# Editing a minibinder against a cyanobacterial target

The starting design is a 72-residue minibinder whose second strand pairs, backbone to backbone, with a strand of its target. That target is the peptidase C14 caspase catalytic subunit p20 from Cyanobacteriota, possibly just one domain of it.

Target sequence: MNIWQRDGKWLRTLSGHQGTVRDVSFSPDGKIIATASFDHTVKLWRISDGTLIKTINAHSAEVYSVSWSADGQMIASGSADKTVKIWRVSDGQLLKTLSGHNGDVNSVSFSPDGQTIASGSADKTIKIWRISDGLC

Starting design: MSSSSSEAIYAFSLEPKKGGDKDPKLLVVRALPLRKPSGEEYTPDEIVDLFLKENPQYARYRVRVLAKYRPQ

The two are predicted to dock like this:
Amino acid sequence: MNIWQRDGKWLRTLSGHQGTVRDVSFSPDGKIIATASFDHTVKLWRISDGTLIKTINAHSAEVYSVSWSADGQMIASGSADKTVKIWRVSDGQLLKTLSGHNGDVNSVSFSPDGQTIASGSADKTIKIWRISDGLC
Amino acid sequence: MSSSSSEAIYAFSLEPKKGGDKDPKLLVVRALPLRKPSGEEYTPDEIVDLFLKENPQYARYRVRVLAKYRPQ
């Protein structure tokens, strides 16, 4: 944590990734930030003090995108390994791997109701995945 | 009510302008005002300018906004 700023103007430096951070996503309550990195991981950080909470060894290639579900219970990640993965926030466990893209997955986003994920890929397609069954 | 409506939390990517072409970018999170005195929200370029004014130690970095969290 960098504390050179005082008097209500705090600043947090989030150190620990071993590659470029390509994307970040705030939890719905604003207390946690998820970071997607070229080091193949997603990291979760507590914003109040900059503490690393968890490292998820998420993909076999660069992670390009990360999105929180609206209820804060899940994170989706998209990667150069051509997959979307869904993670439970509470323990970092993999819930699903969504395969079907033929290129890098550059973006992922949960729907507001948490029932679907949209993913965009270098294969020039957008896929909509229903979370309950993992189908597109 | 949600968090203060006068502040948002911003995540910035900081890349050194010189010397470190392979150095990792810094990731910095900071609370800054959501709105200018006029009432308009800061644009990404404007909030980067404010960030650099208040954090001059990063003057040698190229700064981008990666994300913004507005308190509900």
């Amino acid at each position: 944590m960098n504390i050179w700023q005082r008097d209500g103007k705090w600043l947090r430096t989030l150190s620990g990734h071993q590659g470029t951070v390509r994307d970040v996503s705030f939890s719905p309550d604003g207390k946690i930030i998820a970071t997607a990195s070229f080091d193949h991981t997603v990291k979760l950080w507590r914003i109040s003090d900059g503490t690393l909470i968890k490292t998820i060894n998420a993909h076999s290639a660069e992670v390009y995108s990360v999105s929180w579900s609206a209820d804060g219970q899940m994170i989706a990640s998209g990667s150069a390994d051509k997959t979307v993965k869904i993670w439970r926030v509470s323990d970092g466990q993999l819930l699903k791997t969504l395969s079907g893209h033929n290129g890098d997955v550059n973006s992922v986003s949960f729907s507001p109701d948490g029932q679907t994920i949209a993913s965009g890929s270098a294969d020039k397609t957008i896929k909509i995945w229903r979370i309950s069954d993992g189908l597109c | 009510m949600s968090s203060s409506s006068s502040e948002a939390i911003y995540a910035f990517s900081l890349e050194p302008k010189k010397g470190g072409d392979k150095d990792p970018k810094l990731l910095v999170v900071r609370a800054l005002p959501l709105r200018k005195p006029s009432g308009e929200e800061y644009t990404p370029d404007e909030i980067v300018d404010l960030f650099l004014k208040e954090n001059p130690q990063y003057a040698r970095y190229r700064v981008r906004v990666l994300a913004k969290y507005r308190p509900q």

Along the paired strand, binder Leu27, Val29 and Ala31 meet a largely nonpolar target surface that includes Trp10, Leu14 and Val21. The binder's first and third strands both reach target Phe26.

All structures and binding changes here are computed, and none is confirmed by measurement. Each variant edits the incumbent, the best binder so far.

## 1. p.Leu27Met

Binder Leu27 shares a backbone hydrogen bond with target Leu14 and rests against Leu14, Val21, Val24 and Thr35. What does methionine do here?

Result: Computed binding goes down. Met27 keeps the same partners, and binder Ala67 gains target Val24. Flexible methionine may fill this site less snugly than branched leucine.

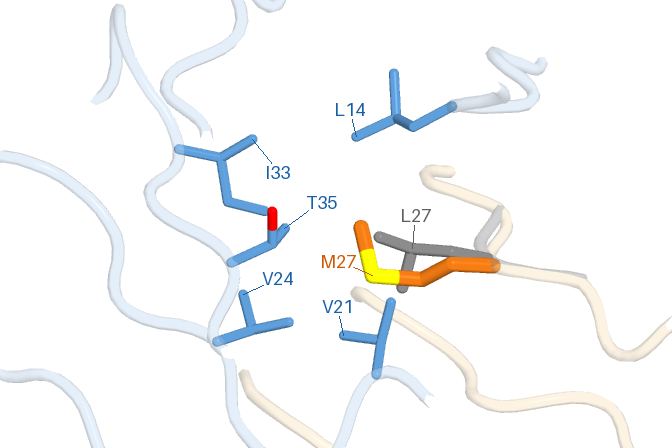
p.Leu27Met, old side chain gray and new orange, with target Leu14, Val21, Val24 and Thr35 in blue. These views use one predicted model apiece and draw its polar contacts as dashes; the text follows the consensus of the predictions, so the two can differ.

## 2. p.Glu7Tyr and p.Leu27His

On the first strand, binder Glu7 grazes target Gly8, while binder Leu27 occupies its nonpolar patch. How do two aromatic replacements fare?

Result: Predicted binding is far weaker, and no reliable pose emerges. Polar histidine probably suits the patch poorly, though either edit could be responsible.

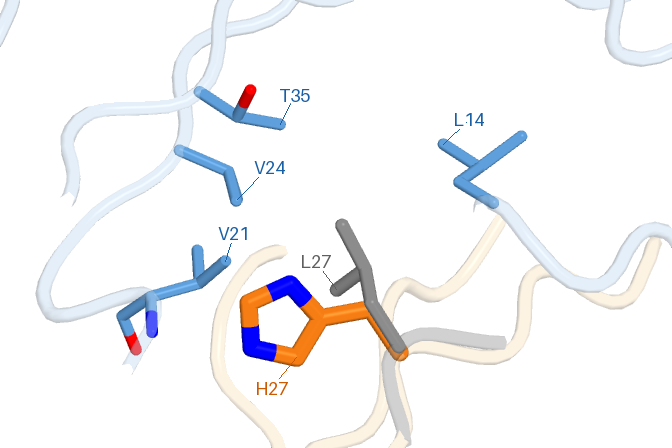
p.Leu27His overlaid on the earlier pose, with target Leu14, Val21, Val24 and Thr35.

## 3. p.Leu27Gln and p.Arg30Ile

Along the strand from Leu27 and its patch, binder Arg30 contacts target Lys9 and Leu11 and hydrogen-bonds to the Trp10 backbone. What if both change?

Result: Predicted affinity decreases sharply, and the binder cannot be placed with confidence. Burying glutamine's amide may be costly, but its effect is not isolated.

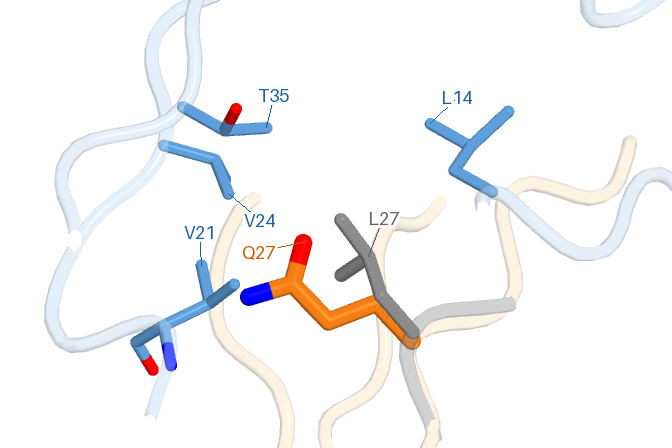
p.Leu27Gln overlaid on the earlier pose, with target Leu14, Val21, Val24 and Thr35.

## 4. p.Tyr10Ala

Binder Tyr10, on the first strand, only brushes target Phe26. Does its ring matter?

Result: The variant is expected to be a weaker binder. Ala10 has no stable target contact and the pose moves: binder Glu15 meets target Thr20, and binder Arg30 leaves target Leu11. The ring may support the binder's own structure.

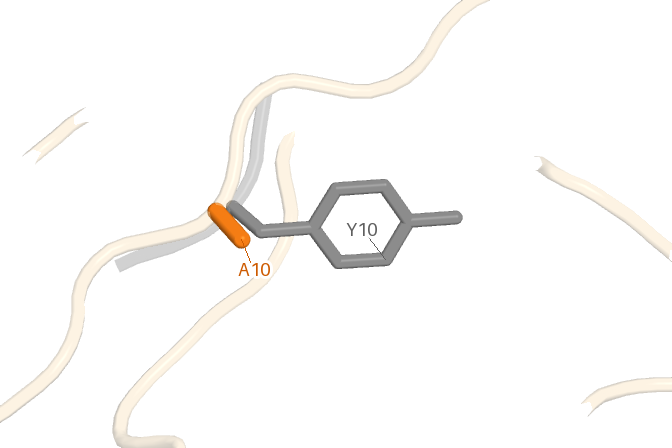
p.Tyr10Ala, with no target residue near enough to draw.

## 5. p.Ala11Gly and p.Val28Ile

Binder Ala11 lightly touches target Val24, Phe26 and Ile33, and binder Val28 lies against target Leu11. What follows from shrinking one and enlarging the other?

Result: Predicted affinity decreases. Gly11 skims only target Phe26, Ile28 keeps target Leu11, and binder Ala67 gains target Val24. Glycine may loosen the first strand, though the edits cannot be separated.

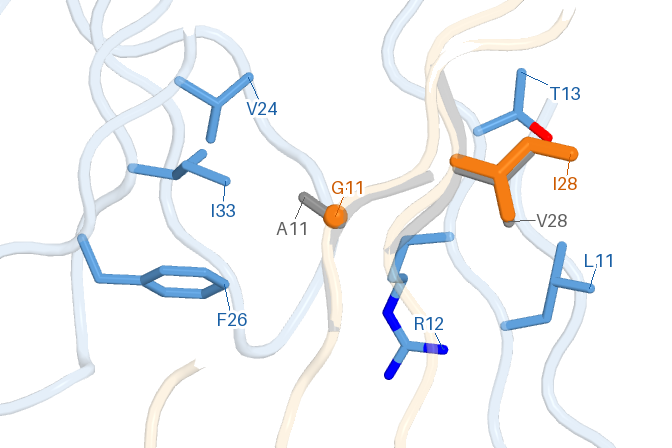
p.Val28Ile and p.Ala11Gly, with target Leu11, Val24, Phe26 and Ile33.

## 6. p.Arg30Gly

Binder Arg30 lies along target Lys9 and Leu11 and bonds to the Trp10 backbone. What happens without its side chain?

Result: Computed binding goes up, and this variant becomes the incumbent. Gly30 only grazes target Trp10 and Leu11, while Phe51 on the binder's helix now reaches Leu11. Removing arginine may make room for that contact and ease repulsion from target Lys9.

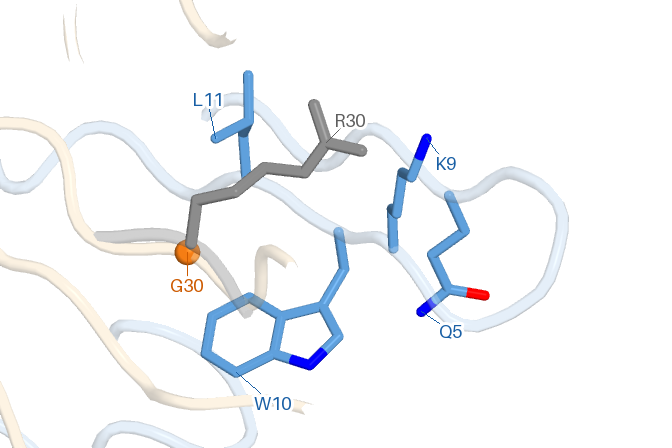
p.Arg30Gly, with target Gln5, Lys9, Trp10 and Leu11.

## 7. p.Val29Asp and p.Pro33Lys

Binder Val29 pairs with the backbone of target Arg12 and contacts Leu14. Further along, binder Pro33 just reaches target Lys9. How do charges fare at these positions?

Result: Computed binding goes down steeply. Asp29 meets target Leu11, and Lys33 has no lasting contact. Binder Leu26 replaces Leu27 in pairing with target Leu14, suggesting that the strand slips to avoid burying aspartate. Lys33 may also contribute.

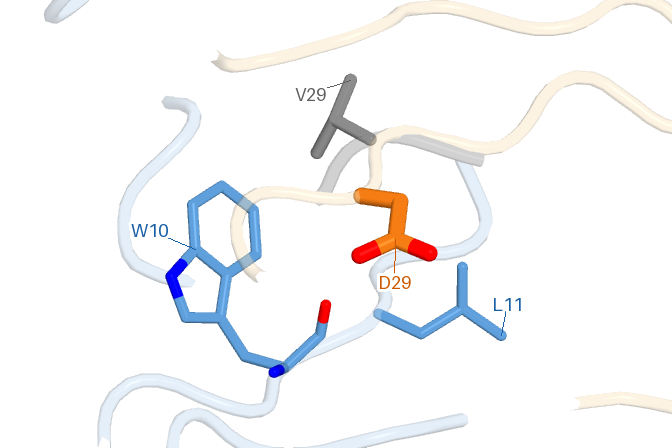
p.Val29Asp, the old binder overlaid on the new pose, with target Trp10 and Leu11.

## 8. p.Glu7Leu and p.Val29Leu

Binder Glu7 skims target Asp7 and Gly8, while binder Val29 meets target Leu14 and the Arg12 backbone. What do two leucines do?

Result: Predicted binding is stronger, and both edits join Gly30 in the incumbent. Leu7 rests on target Gly8 and Lys9. Leu29 keeps its backbone bond and contacts target Trp10, Leu14, Ile33 and Ile47, although binder Tyr69 loses a hydrogen bond to target Asp29. Fuller nonpolar packing probably helps, but neither edit can take sole credit.

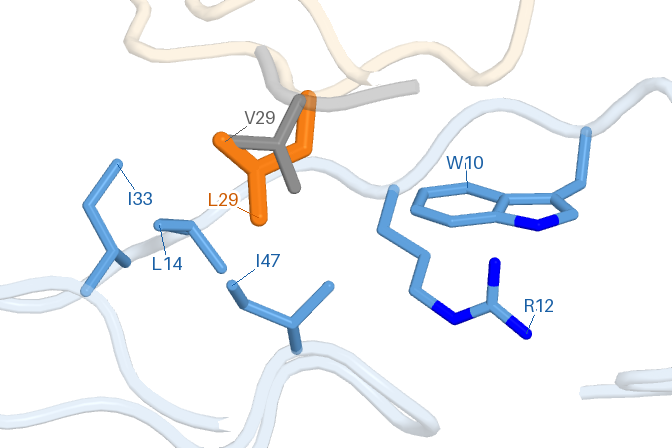
p.Val29Leu, with target Trp10, Arg12, Leu14, Ile33 and Ile47.

## 9. p.Lys68Arg

Binder Lys68, on the third strand, makes glancing contact with target Phe26. Does a different positive side chain matter?

Result: Predicted affinity is about the same, and the incumbent stays. Arg68 is equally peripheral, which probably explains the tolerance.

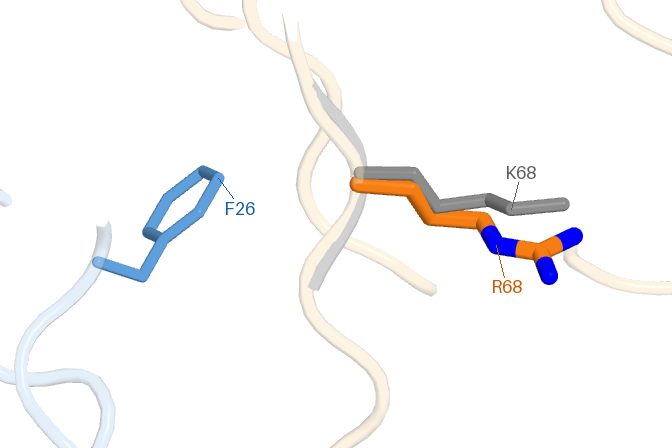
p.Lys68Arg, with target Phe26.

## 10. p.Leu32Asn and p.Phe51Leu

Binder Leu32 brushes target Lys9, and binder Phe51 presses on target Leu11. What comes of editing strand and helix together?

Result: This is expected to be a much weaker binder. In an altered pose, Asn32 pairs with the backbone of target Gln5, Leu51 has no steady target partner, and binder Leu27 loses its bond to target Leu14. Either edit might unsettle the strand pairing.

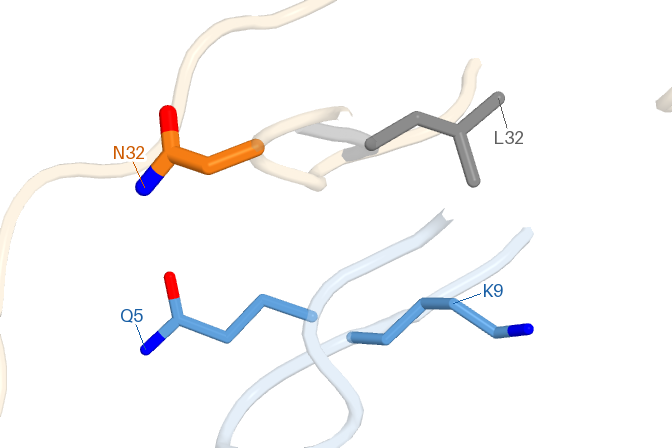
p.Leu32Asn, with target Gln5 and Lys9.

## 11. p.Tyr69Ala

Binder Tyr69, on the third strand, contacts target Phe26, Asp29 and Gly30 and hydrogen-bonds to the Pro28 and Gly30 backbone. What does trimming it do?

Result: Computed binding holds roughly level, and the incumbent is retained. Ala69 keeps only target Phe26, and binder Ile9 loses target Ile47. The loop hydrogen bonds may add little because water can replace them.

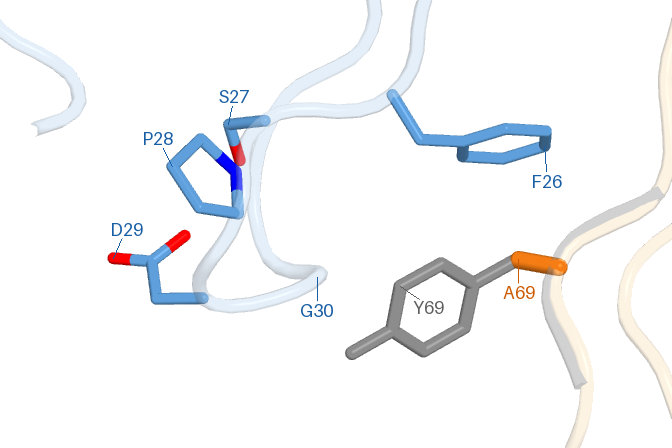
p.Tyr69Ala, with target Phe26 through Gly30.

## 12. p.Leu29Glu

Binder Leu29 sits among target Trp10, Leu14, Ile33 and Ile47, bonded to the Arg12 backbone. Does glutamate suit this site?

Result: Predicted affinity decreases greatly. Glu29 keeps the backbone bond and forms a salt bridge with target Arg12, but loses Ile47. The bridge probably cannot repay the cost of placing a charge among nonpolar residues.

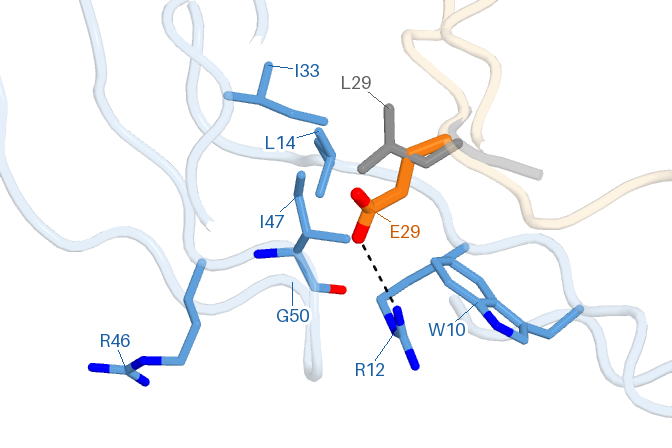
p.Leu29Glu, with target Trp10, Arg12, Leu14, Ile33 and Ile47.

## 13. p.Ala67Leu

Binder Ala67, on the third strand, lies against target Phe26. How does a larger nonpolar residue fare?

Result: Predicted binding is much weaker. Leu67 adds target Val24, but binder Tyr69 loses its contact with target Asp29 and its bond to Gly30. Since trimming Tyr69 is tolerated, those losses hardly explain the drop; leucine's branched shape may fit awkwardly.

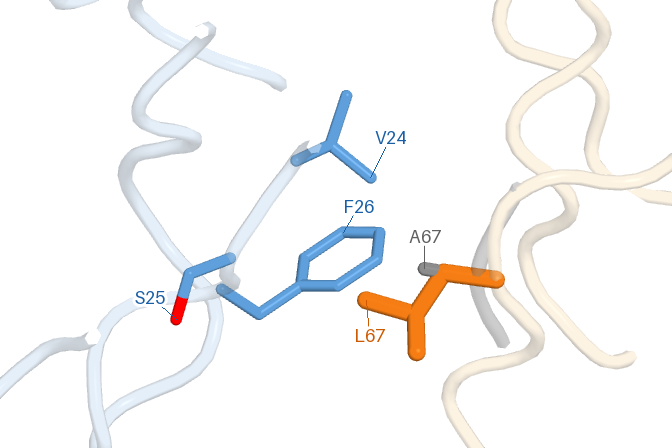
p.Ala67Leu, with target Val24, Ser25 and Phe26.

## 14. p.Asn55Gly

Binder Asn55, in a loop, scarcely touches target Leu11. What does glycine change?

Result: Predicted binding is essentially unchanged, so the incumbent stands. Gly55 remains marginal. Binder Val28 trades target Leu11 for Thr13, binder Tyr58 hydrogen-bonds to that threonine, and binder Ile9 loses target Ile47. These changes may cancel out.

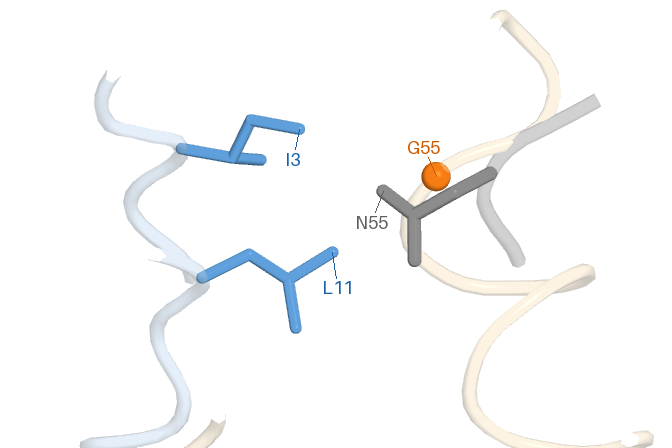
p.Asn55Gly, with target Ile3 and Leu11.

## 15. p.Leu66Ile

Binder Leu66, on the third strand, rests on target Val24. Does moving its branch point matter?

Result: Computed binding goes down. Ile66 still meets target Val24, while binder Leu27 gains that valine and loses target Thr35. The new shape may disturb neighboring packing.

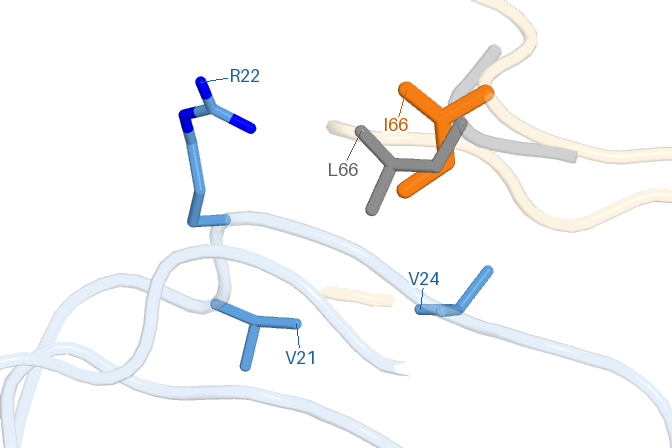
p.Leu66Ile, with target Val21, Arg22 and Val24.

## 16. p.Ile9Phe

Binder Ile9, on the first strand, contacts target Trp10, Phe26 and Ile47. What does an aromatic ring do among them?

Result: Predicted affinity decreases. Phe9 keeps those partners, and binder Ala11 and Leu29 now pack against target Phe26, but Leu29 loses target Ile33. The ring may crowd this cluster.

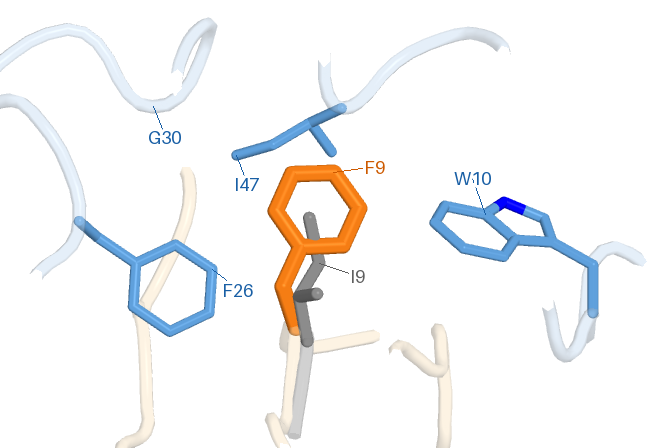
p.Ile9Phe, with target Trp10, Phe26, Gly30 and Ile47.

## 17. p.Phe51Trp and p.Ala67Glu

Binder Phe51 meets target Leu11, and binder Ala67 meets target Phe26. What follows from a larger ring and an added charge?

Result: Computed binding is about level, and neither edit is kept. Both positions retain their partners. Binder Leu29 and Asn55 gain packing against the target, while binder Leu7 and Val28 lose it. Position 67 can apparently hold more than alanine, though the edits may offset each other.

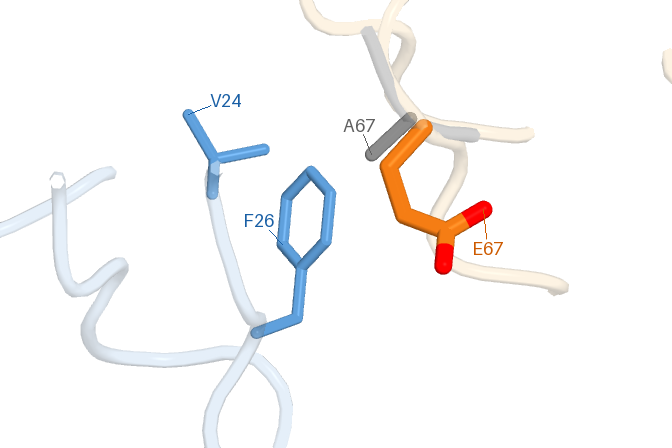
p.Ala67Glu, with target Val24 and Phe26.

## What this target wants

The best design is variant 8, carrying p.Glu7Leu, p.Val29Leu and p.Arg30Gly. Its predicted binding is far stronger than the starting design's, and its interface is modelled with confidence.

Final design: MSSSSSLAIYAFSLEPKKGGDKDPKLLVLGALPLRKPSGEEYTPDEIVDLFLKENPQYARYRVRVLAKYRPQ

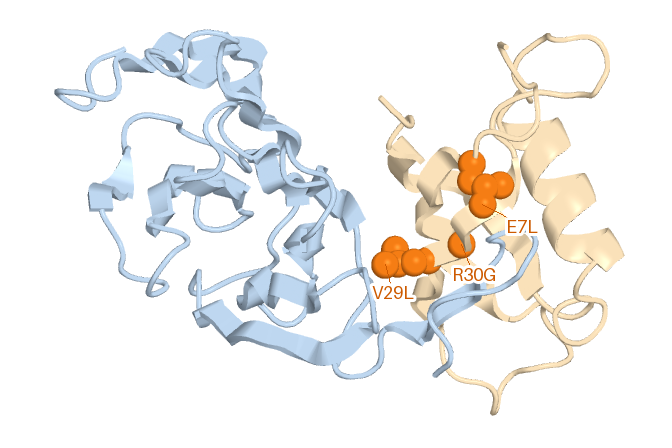
The final complex, target pale blue and binder pale orange, with side chains that differ from the start as orange spheres.

The predictions favor a binder strand that pairs with the backbone of target Trp10, Arg12 and Leu14 and sets leucines at binder positions 27 and 29 into the nonpolar surface. Shape matters too: binder Leu27 is preferred to methionine, Ile9 to phenylalanine and Leu66 to isoleucine.

They also favor glycine over arginine at binder position 30, with binder Phe51 against target Leu11, and they favor keeping binder Tyr10. Target Lys9 forms a salt bridge with binder Glu54 and contacts binder Leu7, though neither contribution is isolated. Binder positions 55, 68 and 69 tolerate the edits tried.

The predictions argue against leucine at binder position 67, against negative charge at 29 even when a salt bridge forms, and, on the evidence of paired edits, against polar residues at 27.